# Editing a nanobody against a DUF3224 protein

The target was a DUF3224 domain-containing protein from Pseudoteredinibacter isoporae.

Target sequence: MALTINAQVQVQQWDEHEYMEGTNIHKQSQADIKQRYSGDLEGSSELRYLMSYPDETQAKFVGFEHVSGDWQGKPFGLVLEHHGEFKNGVASSQFEVLSASGAFAHHLGHGRFAAGKGGSFSFELELEER

Starting nanobody, numbered sequentially rather than by an antibody scheme: QVQLVESGGGLAQAGGSLRLSCAASGRTISTLNTAWFRQPPGKEREFVAAGIPSDGKTYYADSVKGRFTISRDNAKNTVYLQMNSLKPEDTAVYYCAATDFNVPRITFLYAYWGQGTQVTVSS

A model of the two together, with the target as the first chain:
Amino acid sequence: MALTINAQVQVQQWDEHEYMEGTNIHKQSQADIKQRYSGDLEGSSELRYLMSYPDETQAKFVGFEHVSGDWQGKPFGLVLEHHGEFKNGVASSQFEVLSASGAFAHHLGHGRFAAGKGGSFSFELELEER
Amino acid sequence: QVQLVESGGGLAQAGGSLRLSCAASGRTISTLNTAWFRQPPGKEREFVAAGIPSDGKTYYADSVKGRFTISRDNAKNTVYLQMNSLKPEDTAVYYCAATDFNVPRITFLYAYWGQGTQVTVSS
Repeated sequence: MALTINAQVQVQQWDEHEYMEGTNIHKQSQADIKQRYSGDLEGSSELRYLMSYPDETQAKFVGFEHVSGDWQGKPFGLVLEHHGEFKNGVASSQFEVLSASGAFAHHLGHGRFAAGKGGSFSFELELEER
Repeated sequence: QVQLVESGGGLAQAGGSLRLSCAASGRTISTLNTAWFRQPPGKEREFVAAGIPSDGKTYYADSVKGRFTISRDNAKNTVYLQMNSLKPEDTAVYYCAATDFNVPRITFLYAYWGQGTQVTVSS
């Protein structure tokens, strides 16, 4: 049985630190991020991205997100592995579900996001029972 | 709600200087991360400089480091970009932007943007 889950995400905290100073063509940073979910999921997440900046117009990022909250009144947890980019003014990611608990304990899945403005964006998750 | 208005753009010769101003209203800039981005003709918008009040750091694109200085005057609620040793490749529309996040380089996290001011540097 497949579930399609749609939520809105609002970045609550984004704290980014460059860690490879002196690298002229490759800026590297890490971002510690807290987010709030609303819509089909009501909850919050904490995540860390490693960011690489090929130039001043774009970035690539990878990271793990720990989401917890409620779905239809039942608690859940998810760990998501993100692979994304910032390009043409848009941040986007494709992600896989690495682990799931509570309401989603018997599901596998993947999903994506594409950015809105001011750190607000839509989140789409496809879950499939194992 | 923050409004940002840029001024100070114009024509300069290579090697010259300009100072851009960004007047803010609606909120004080003392708690906002502020940045300058630019869009050269036919190119994507790119990061220029940012000032982050929470850690006291300033950040610069490599292409402008040592030539451009971002600063602020909290009493006038204004951000500045001092541009020295101008080059023709500095020709662009310059945008002031602001955000509550500690993120120097990524435009999508900047919630507030000015309308832009044109800078043209002749050789």

All structures and binding changes described here were computed, and none was measured in the lab.

## Round 1: N102D+R105D

In the binder's CDR3, Asn102 hydrogen-bonded to target Asp15 and paired backbones with target Trp14 and Glu16, while Arg105 formed salt bridges with target Glu18 and Glu56. With both changed to aspartate, computed binding fell sharply. The complex could not be placed reliably, plausibly because the new negative charges faced an acidic surface.

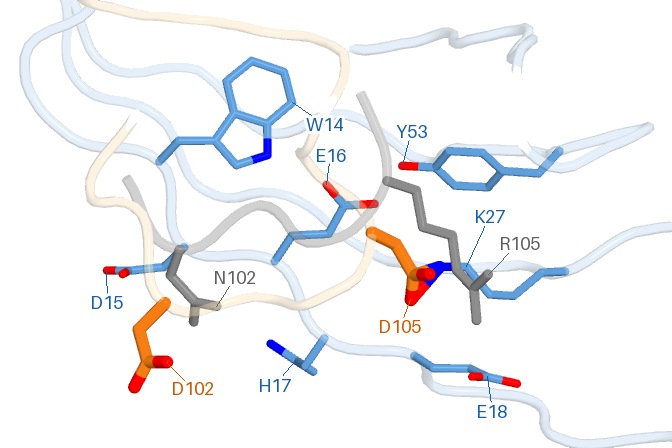
R105D and N102D near target Asp15, Glu16 and Glu18, with old side chains gray, new ones orange and target residues blue. Throughout, dashed lines are the polar contacts of just the one model drawn; the description keeps to bonds found in a majority of the models.

## Round 2: Y59A+F108V

Binder Tyr59, in CDR2, rested against target Glu18, and CDR3's Phe108 nestled among target Trp14, Phe86, Ala91, Ala115 and Gly119. The variant ranked far worse, with no dependable placement. Removing either ring may have cost important packing.

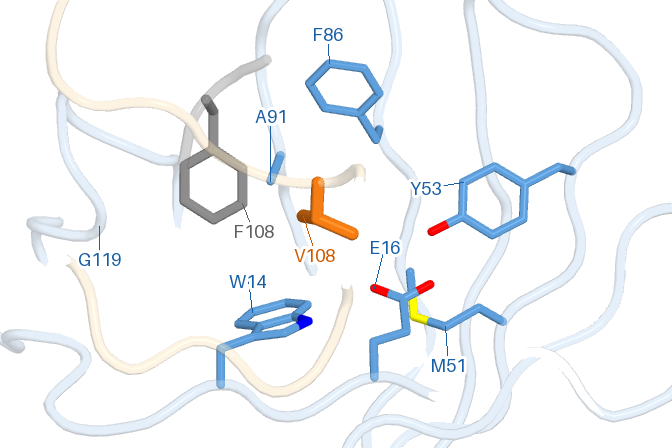
F108V, overlaid on the earlier pose, near target Trp14, Phe86 and Ala91.

## Round 3: I106L+A111L

In CDR3, Ile106 touched target Trp14, Tyr53 and Phe86, and Ala111 grazed target Gly118. The modelled interface improved, making this the running best. Leu106 kept the same aromatic partners and Leu111 made fuller contact with Gly118, so a snugger fit at either site could explain the gain.

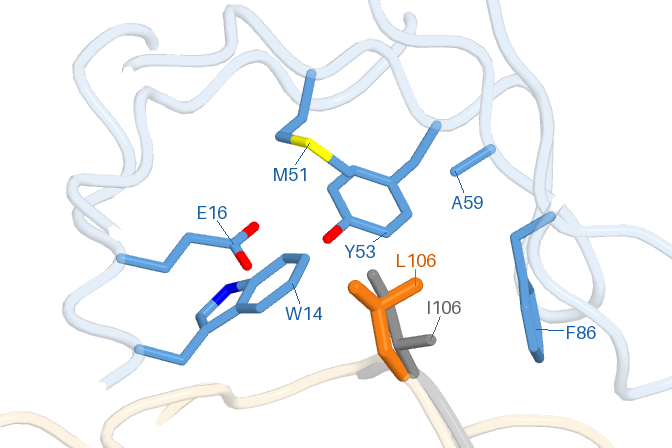
I106L beside target Trp14, Tyr53 and Phe86.

## Round 4: L109P+L111V

Binder Leu109 lay against target Trp14, and binder Leu111 against target Gly118. This pair was predicted to bind far more weakly, and its position was uncertain. Proline may have distorted the loop, while valine offered less reach.

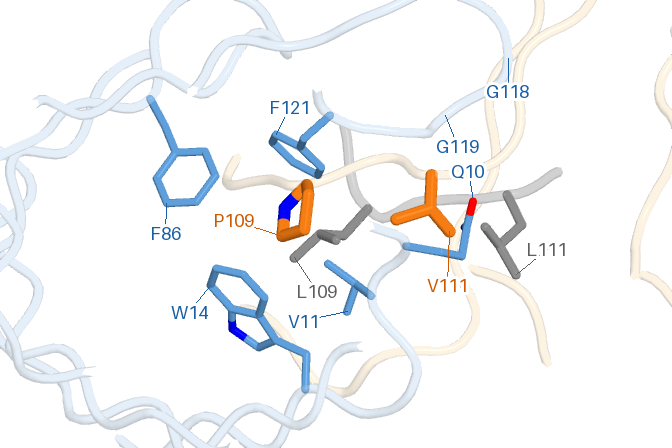
L109P and L111V near target Trp14, Gly118 and Gly119.

## Round 5: F101M+T107G+F108E

In CDR3, Phe101 covered target Val11, Gln13 and Trp14, Thr107 brushed target Phe86 and Gly89, and Phe108 occupied the patch around target Phe86 and Ala91. Computed binding dropped steeply, leaving no trustworthy pose. Burying a charged glutamate among nonpolar groups was a likely cost, though the other edits may have contributed.

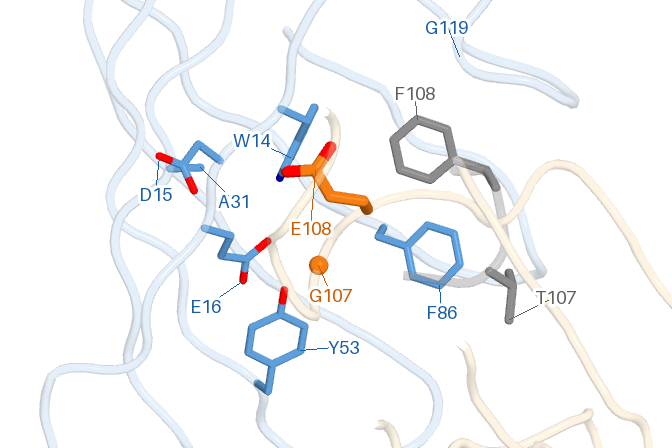
F108E and T107G, overlaid on the earlier pose, with target Trp14, Tyr53 and Phe86.

## Round 6: R105F+L109V

Binder Arg105 paired with target Glu18 and lay along target Lys27 and Tyr53, while binder Leu109 touched target Trp14. The variant was expected to be a much weaker binder and had no reliable pose. Phenylalanine cannot form a salt bridge, and the shorter valine may have loosened the tryptophan contact.

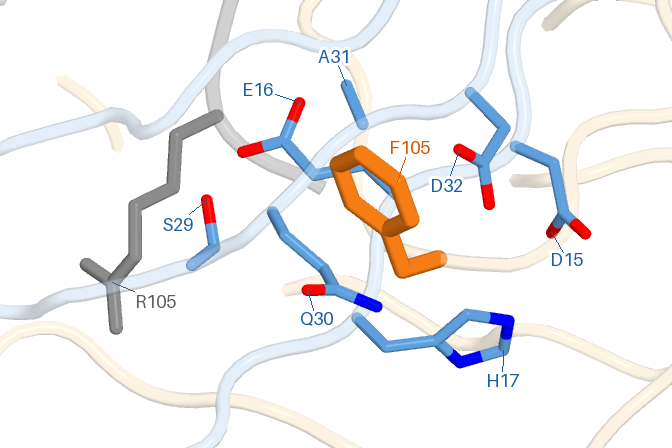
R105F, overlaid on the earlier pose, near target Asp15, Glu16 and His17.

## Round 7: L106V+L111Q

Binder Leu106 met target Trp14, Tyr53 and Phe86, and binder Leu111 met target Gly118. The modelled interface deteriorated. Val106 no longer reached Trp14, Gln111 only skimmed Gly118, and binder Phe108 exchanged its Trp14 contact for target Gly116. Thinner nonpolar packing was the likely cause.

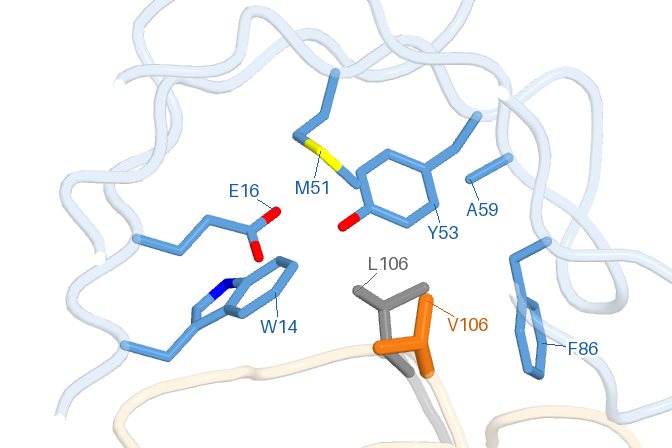
L106V with target Trp14, Tyr53 and Phe86.

## Round 8: N102V+R105I+F108S

These edits replaced binder Asn102, bonded to target Asp15; Arg105, paired with target Glu18; and Phe108, seated against target Trp14 and Phe86. The design ranked far worse and could not be positioned with confidence. Polar bonds and aromatic packing were probably lost together.

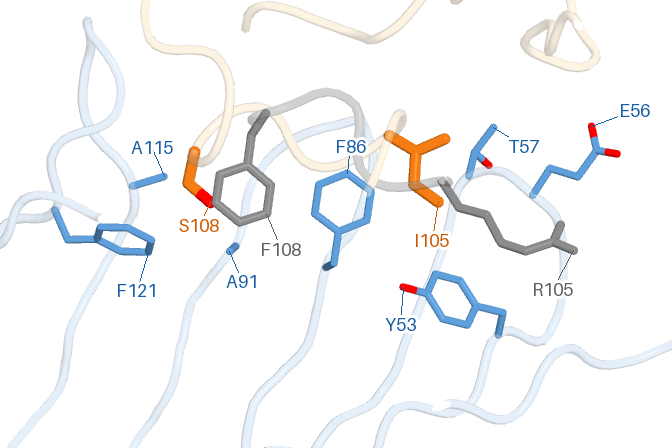
F108S and R105I near target Tyr53, Glu56, Phe86 and Ala91.

## Round 9: N102K+T107S

Binder Asn102 hydrogen-bonded to target Asp15, and binder Thr107 lightly touched target Phe86 and Gly89. The variant was predicted to bind more tightly and became the running best. Lys102 kept the backbone pairing with target Trp14 and Glu16 and formed a salt bridge with Asp15, while Ser107 remained peripheral. The charge match probably helped, although it was not tested alone.

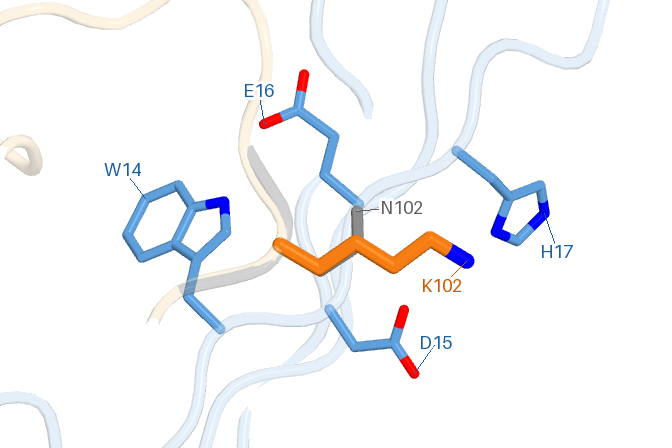
N102K beside target Trp14, Asp15 and Glu16.

## Round 10: K102T+R105S

Binder Lys102 made a salt bridge with target Asp15, as Arg105 did with target Glu18 and Glu56. Computed binding went down a long way. Thr102 preserved the backbone pairing, but the salt bridges vanished and Ser105 only grazed target Lys27 and Tyr53. Framework residues Glu46 and Phe47 of the binder also lost Glu56, suggesting that the charges had helped position the whole nanobody.

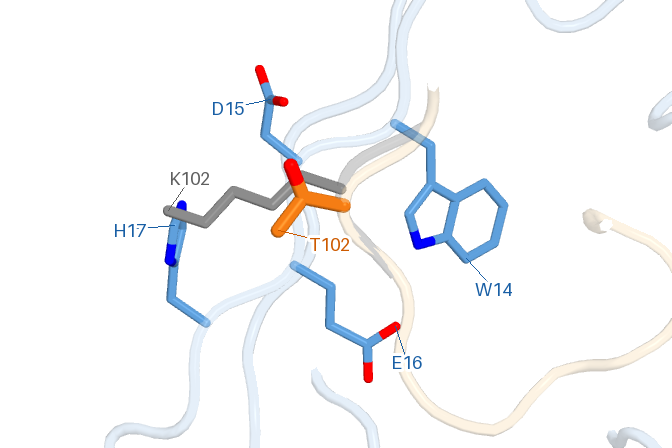
K102T alongside target Trp14, Asp15 and Glu16.

## Round 11: F101L+R105Y+S107L

Binder Phe101 spanned target Val11 through Trp14, Arg105 bridged target Glu18 and Glu56, and Ser107 brushed target Phe86. The modelled interface deteriorated badly, and no convincing pose emerged. Losing arginine's charge was one plausible cause, alongside the missing ring at 101 and added bulk at 107.

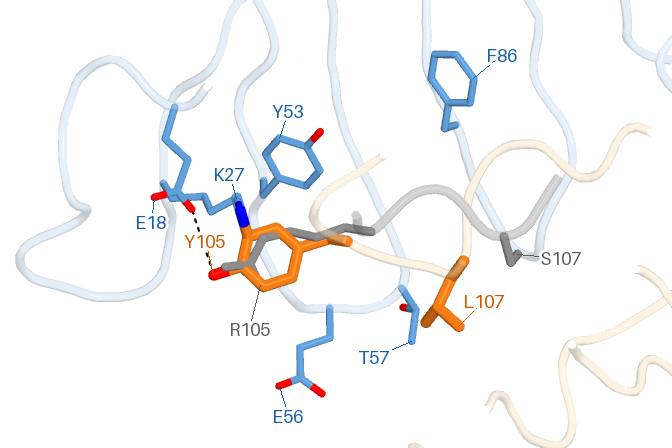
R105Y and S107L near target Glu18, Tyr53, Glu56 and Phe86.

## Round 12: K102S+R105S

Serines replaced binder Lys102, the partner of target Asp15, and binder Arg105, the partner of target Glu18 and Glu56. Predicted binding was much weaker. Ser102 retained the backbone bonds, but binder Ser105, Phe47 and Tyr59 now touched target Ile25, with Tyr59 leaving Glu18. Without its salt bridges, the nanobody seemed to have shifted.

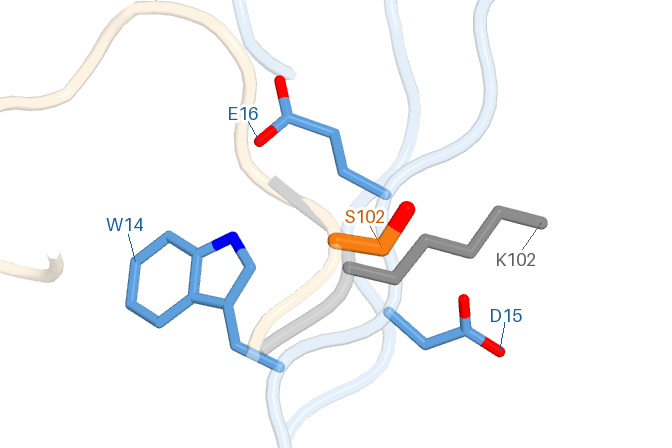
K102S next to target Trp14, Asp15 and Glu16.

## Round 13: Y59R+S107T

Binder Tyr59 leaned on target Glu18, and binder Ser107 skimmed target Phe86. The pair ranked worse. Arg59 hardly reached Glu18, Thr107 made only faint contacts, and binder Lys102 lost its salt bridge with target Asp15. Positive charge apparently could not replace the ring's packing without forming an ion pair.

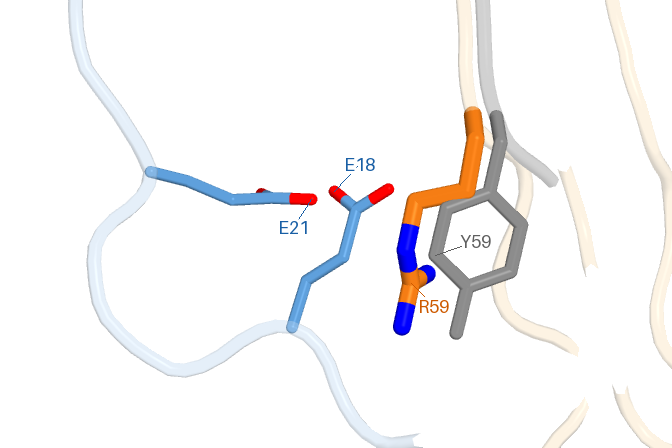
Y59R near target Glu18 and Glu21.

## Round 14: F101I+K102T+L106S

Binder Phe101 and Leu106 both contacted target Trp14, with Leu106 also meeting target Tyr53 and Phe86, while binder Lys102 paired with target Asp15. The result was expected to be a far weaker binder, with no credible placement. Reduced packing around the tryptophan and the lost charge could each have mattered.

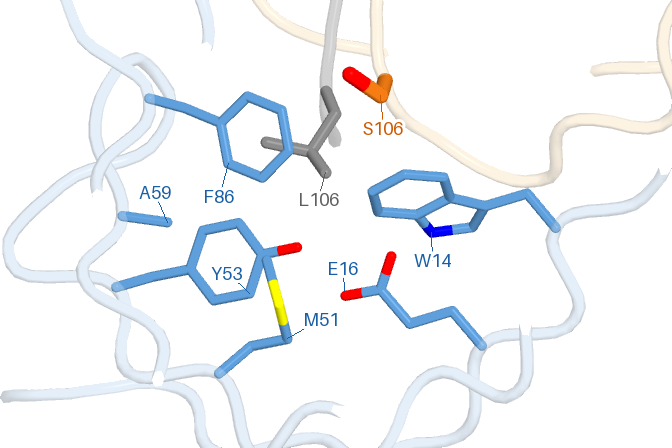
L106S among target Trp14, Tyr53 and Phe86.

## Round 15: V103A+L106F+L111I

In CDR3, Val103 touched target Trp14, Leu106 sat against target Trp14, Tyr53 and Phe86, and Leu111 contacted target Gly118. Computed binding went up, and this became the running best. Phe106 kept its predecessor's partners and also reached target Met51 and Ala59. Ala103 still met Trp14, whereas Ile111 only brushed target Gly118 and Gly119.

Elsewhere, binder Lys102 traded its Asp15 salt bridge for a hydrogen bond to target His17, and binder Phe108 gained target Gly116 and Lys117 while losing Phe121. Fuller packing at 106 was the likeliest benefit, but the edits were not separated.

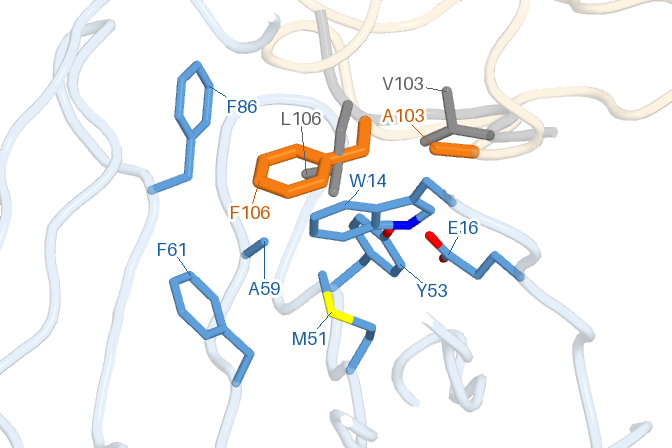
L106F and V103A with target Trp14, Met51, Tyr53, Ala59 and Phe86.

## Round 16: Y59W+F101L+P104S

Binder Tyr59 contacted target Glu18, Phe101 covered target Val11, Gln13, Trp14 and Gly119, and CDR3's Pro104 grazed target Glu16. The variant ranked far worse, with its placement unresolved. A lost ring at 101, a floppier loop or crowding at 59 might have been responsible.

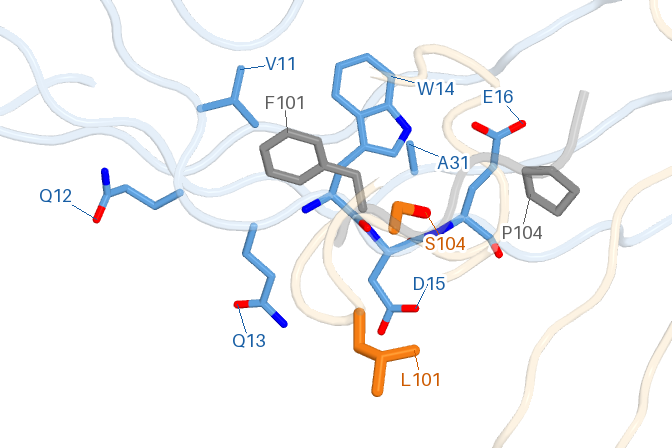
F101L and P104S, overlaid on the earlier pose, near target Val11, Trp14 and Glu16.

## Round 17: F101N+K102Y

Binder Phe101 lay over target Val11, Gln13 and Trp14, and binder Lys102 bonded to target His17 and the backbone of Trp14 and Glu16. Predicted binding weakened greatly, and no reliable pose was found. Asparagine probably covered Phe101's patch poorly, and tyrosine removed a positive charge near acidic residues.

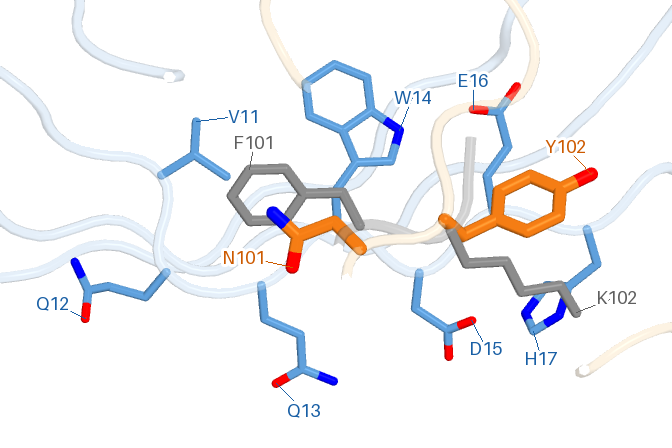
F101N and K102Y along target Val11 through His17.

## The best design and what the target wants

The round 15 design was best overall. It carried N102K+V103A+I106F+T107S+A111I, ranked far better than the start and had a confidently predicted interface.

Final nanobody: QVQLVESGGGLAQAGGSLRLSCAASGRTISTLNTAWFRQPPGKEREFVAAGIPSDGKTYYADSVKGRFTISRDNAKNTVYLQMNSLKPEDTAVYYCAATDFKAPRFSFLYIYWGQGTQVTVSS

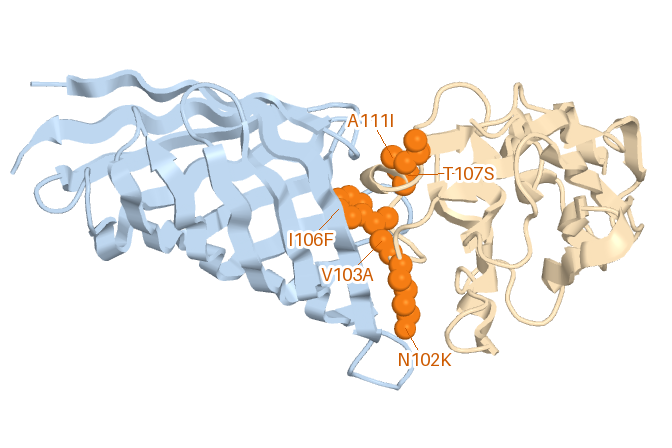
The final complex, with the target pale blue, the binder pale orange and side chains that differ from the start as orange spheres.

The predictions favored a CDR3 that surrounds target Trp14 and Phe86 with nonpolar side chains. Binder position 106 did best with phenylalanine, reaching target Met51, Tyr53 and Ala59, while variants with valine or serine fared worse. Binder Phe101, Phe108 and Leu109 completed this surface. Every variant replacing one of them ranked far worse, though always with other edits present. Small side chains were accommodated at binder positions 103 and 107, and leucine or isoleucine at 111.

The predictions also favored well-placed positive charge: binder Arg105 between target Glu18 and Glu56, and lysine at 102, where the backbone paired with the target's strand. Outside CDR3, binder Tyr59 against target Glu18, Phe47 against Glu56 and Asp62 against Lys27 persisted as supporting contacts. The changes to avoid, on these computed results, were acidic residues facing the target's acidic patch, loss of Arg105, and smaller or polar replacements for the phenylalanines.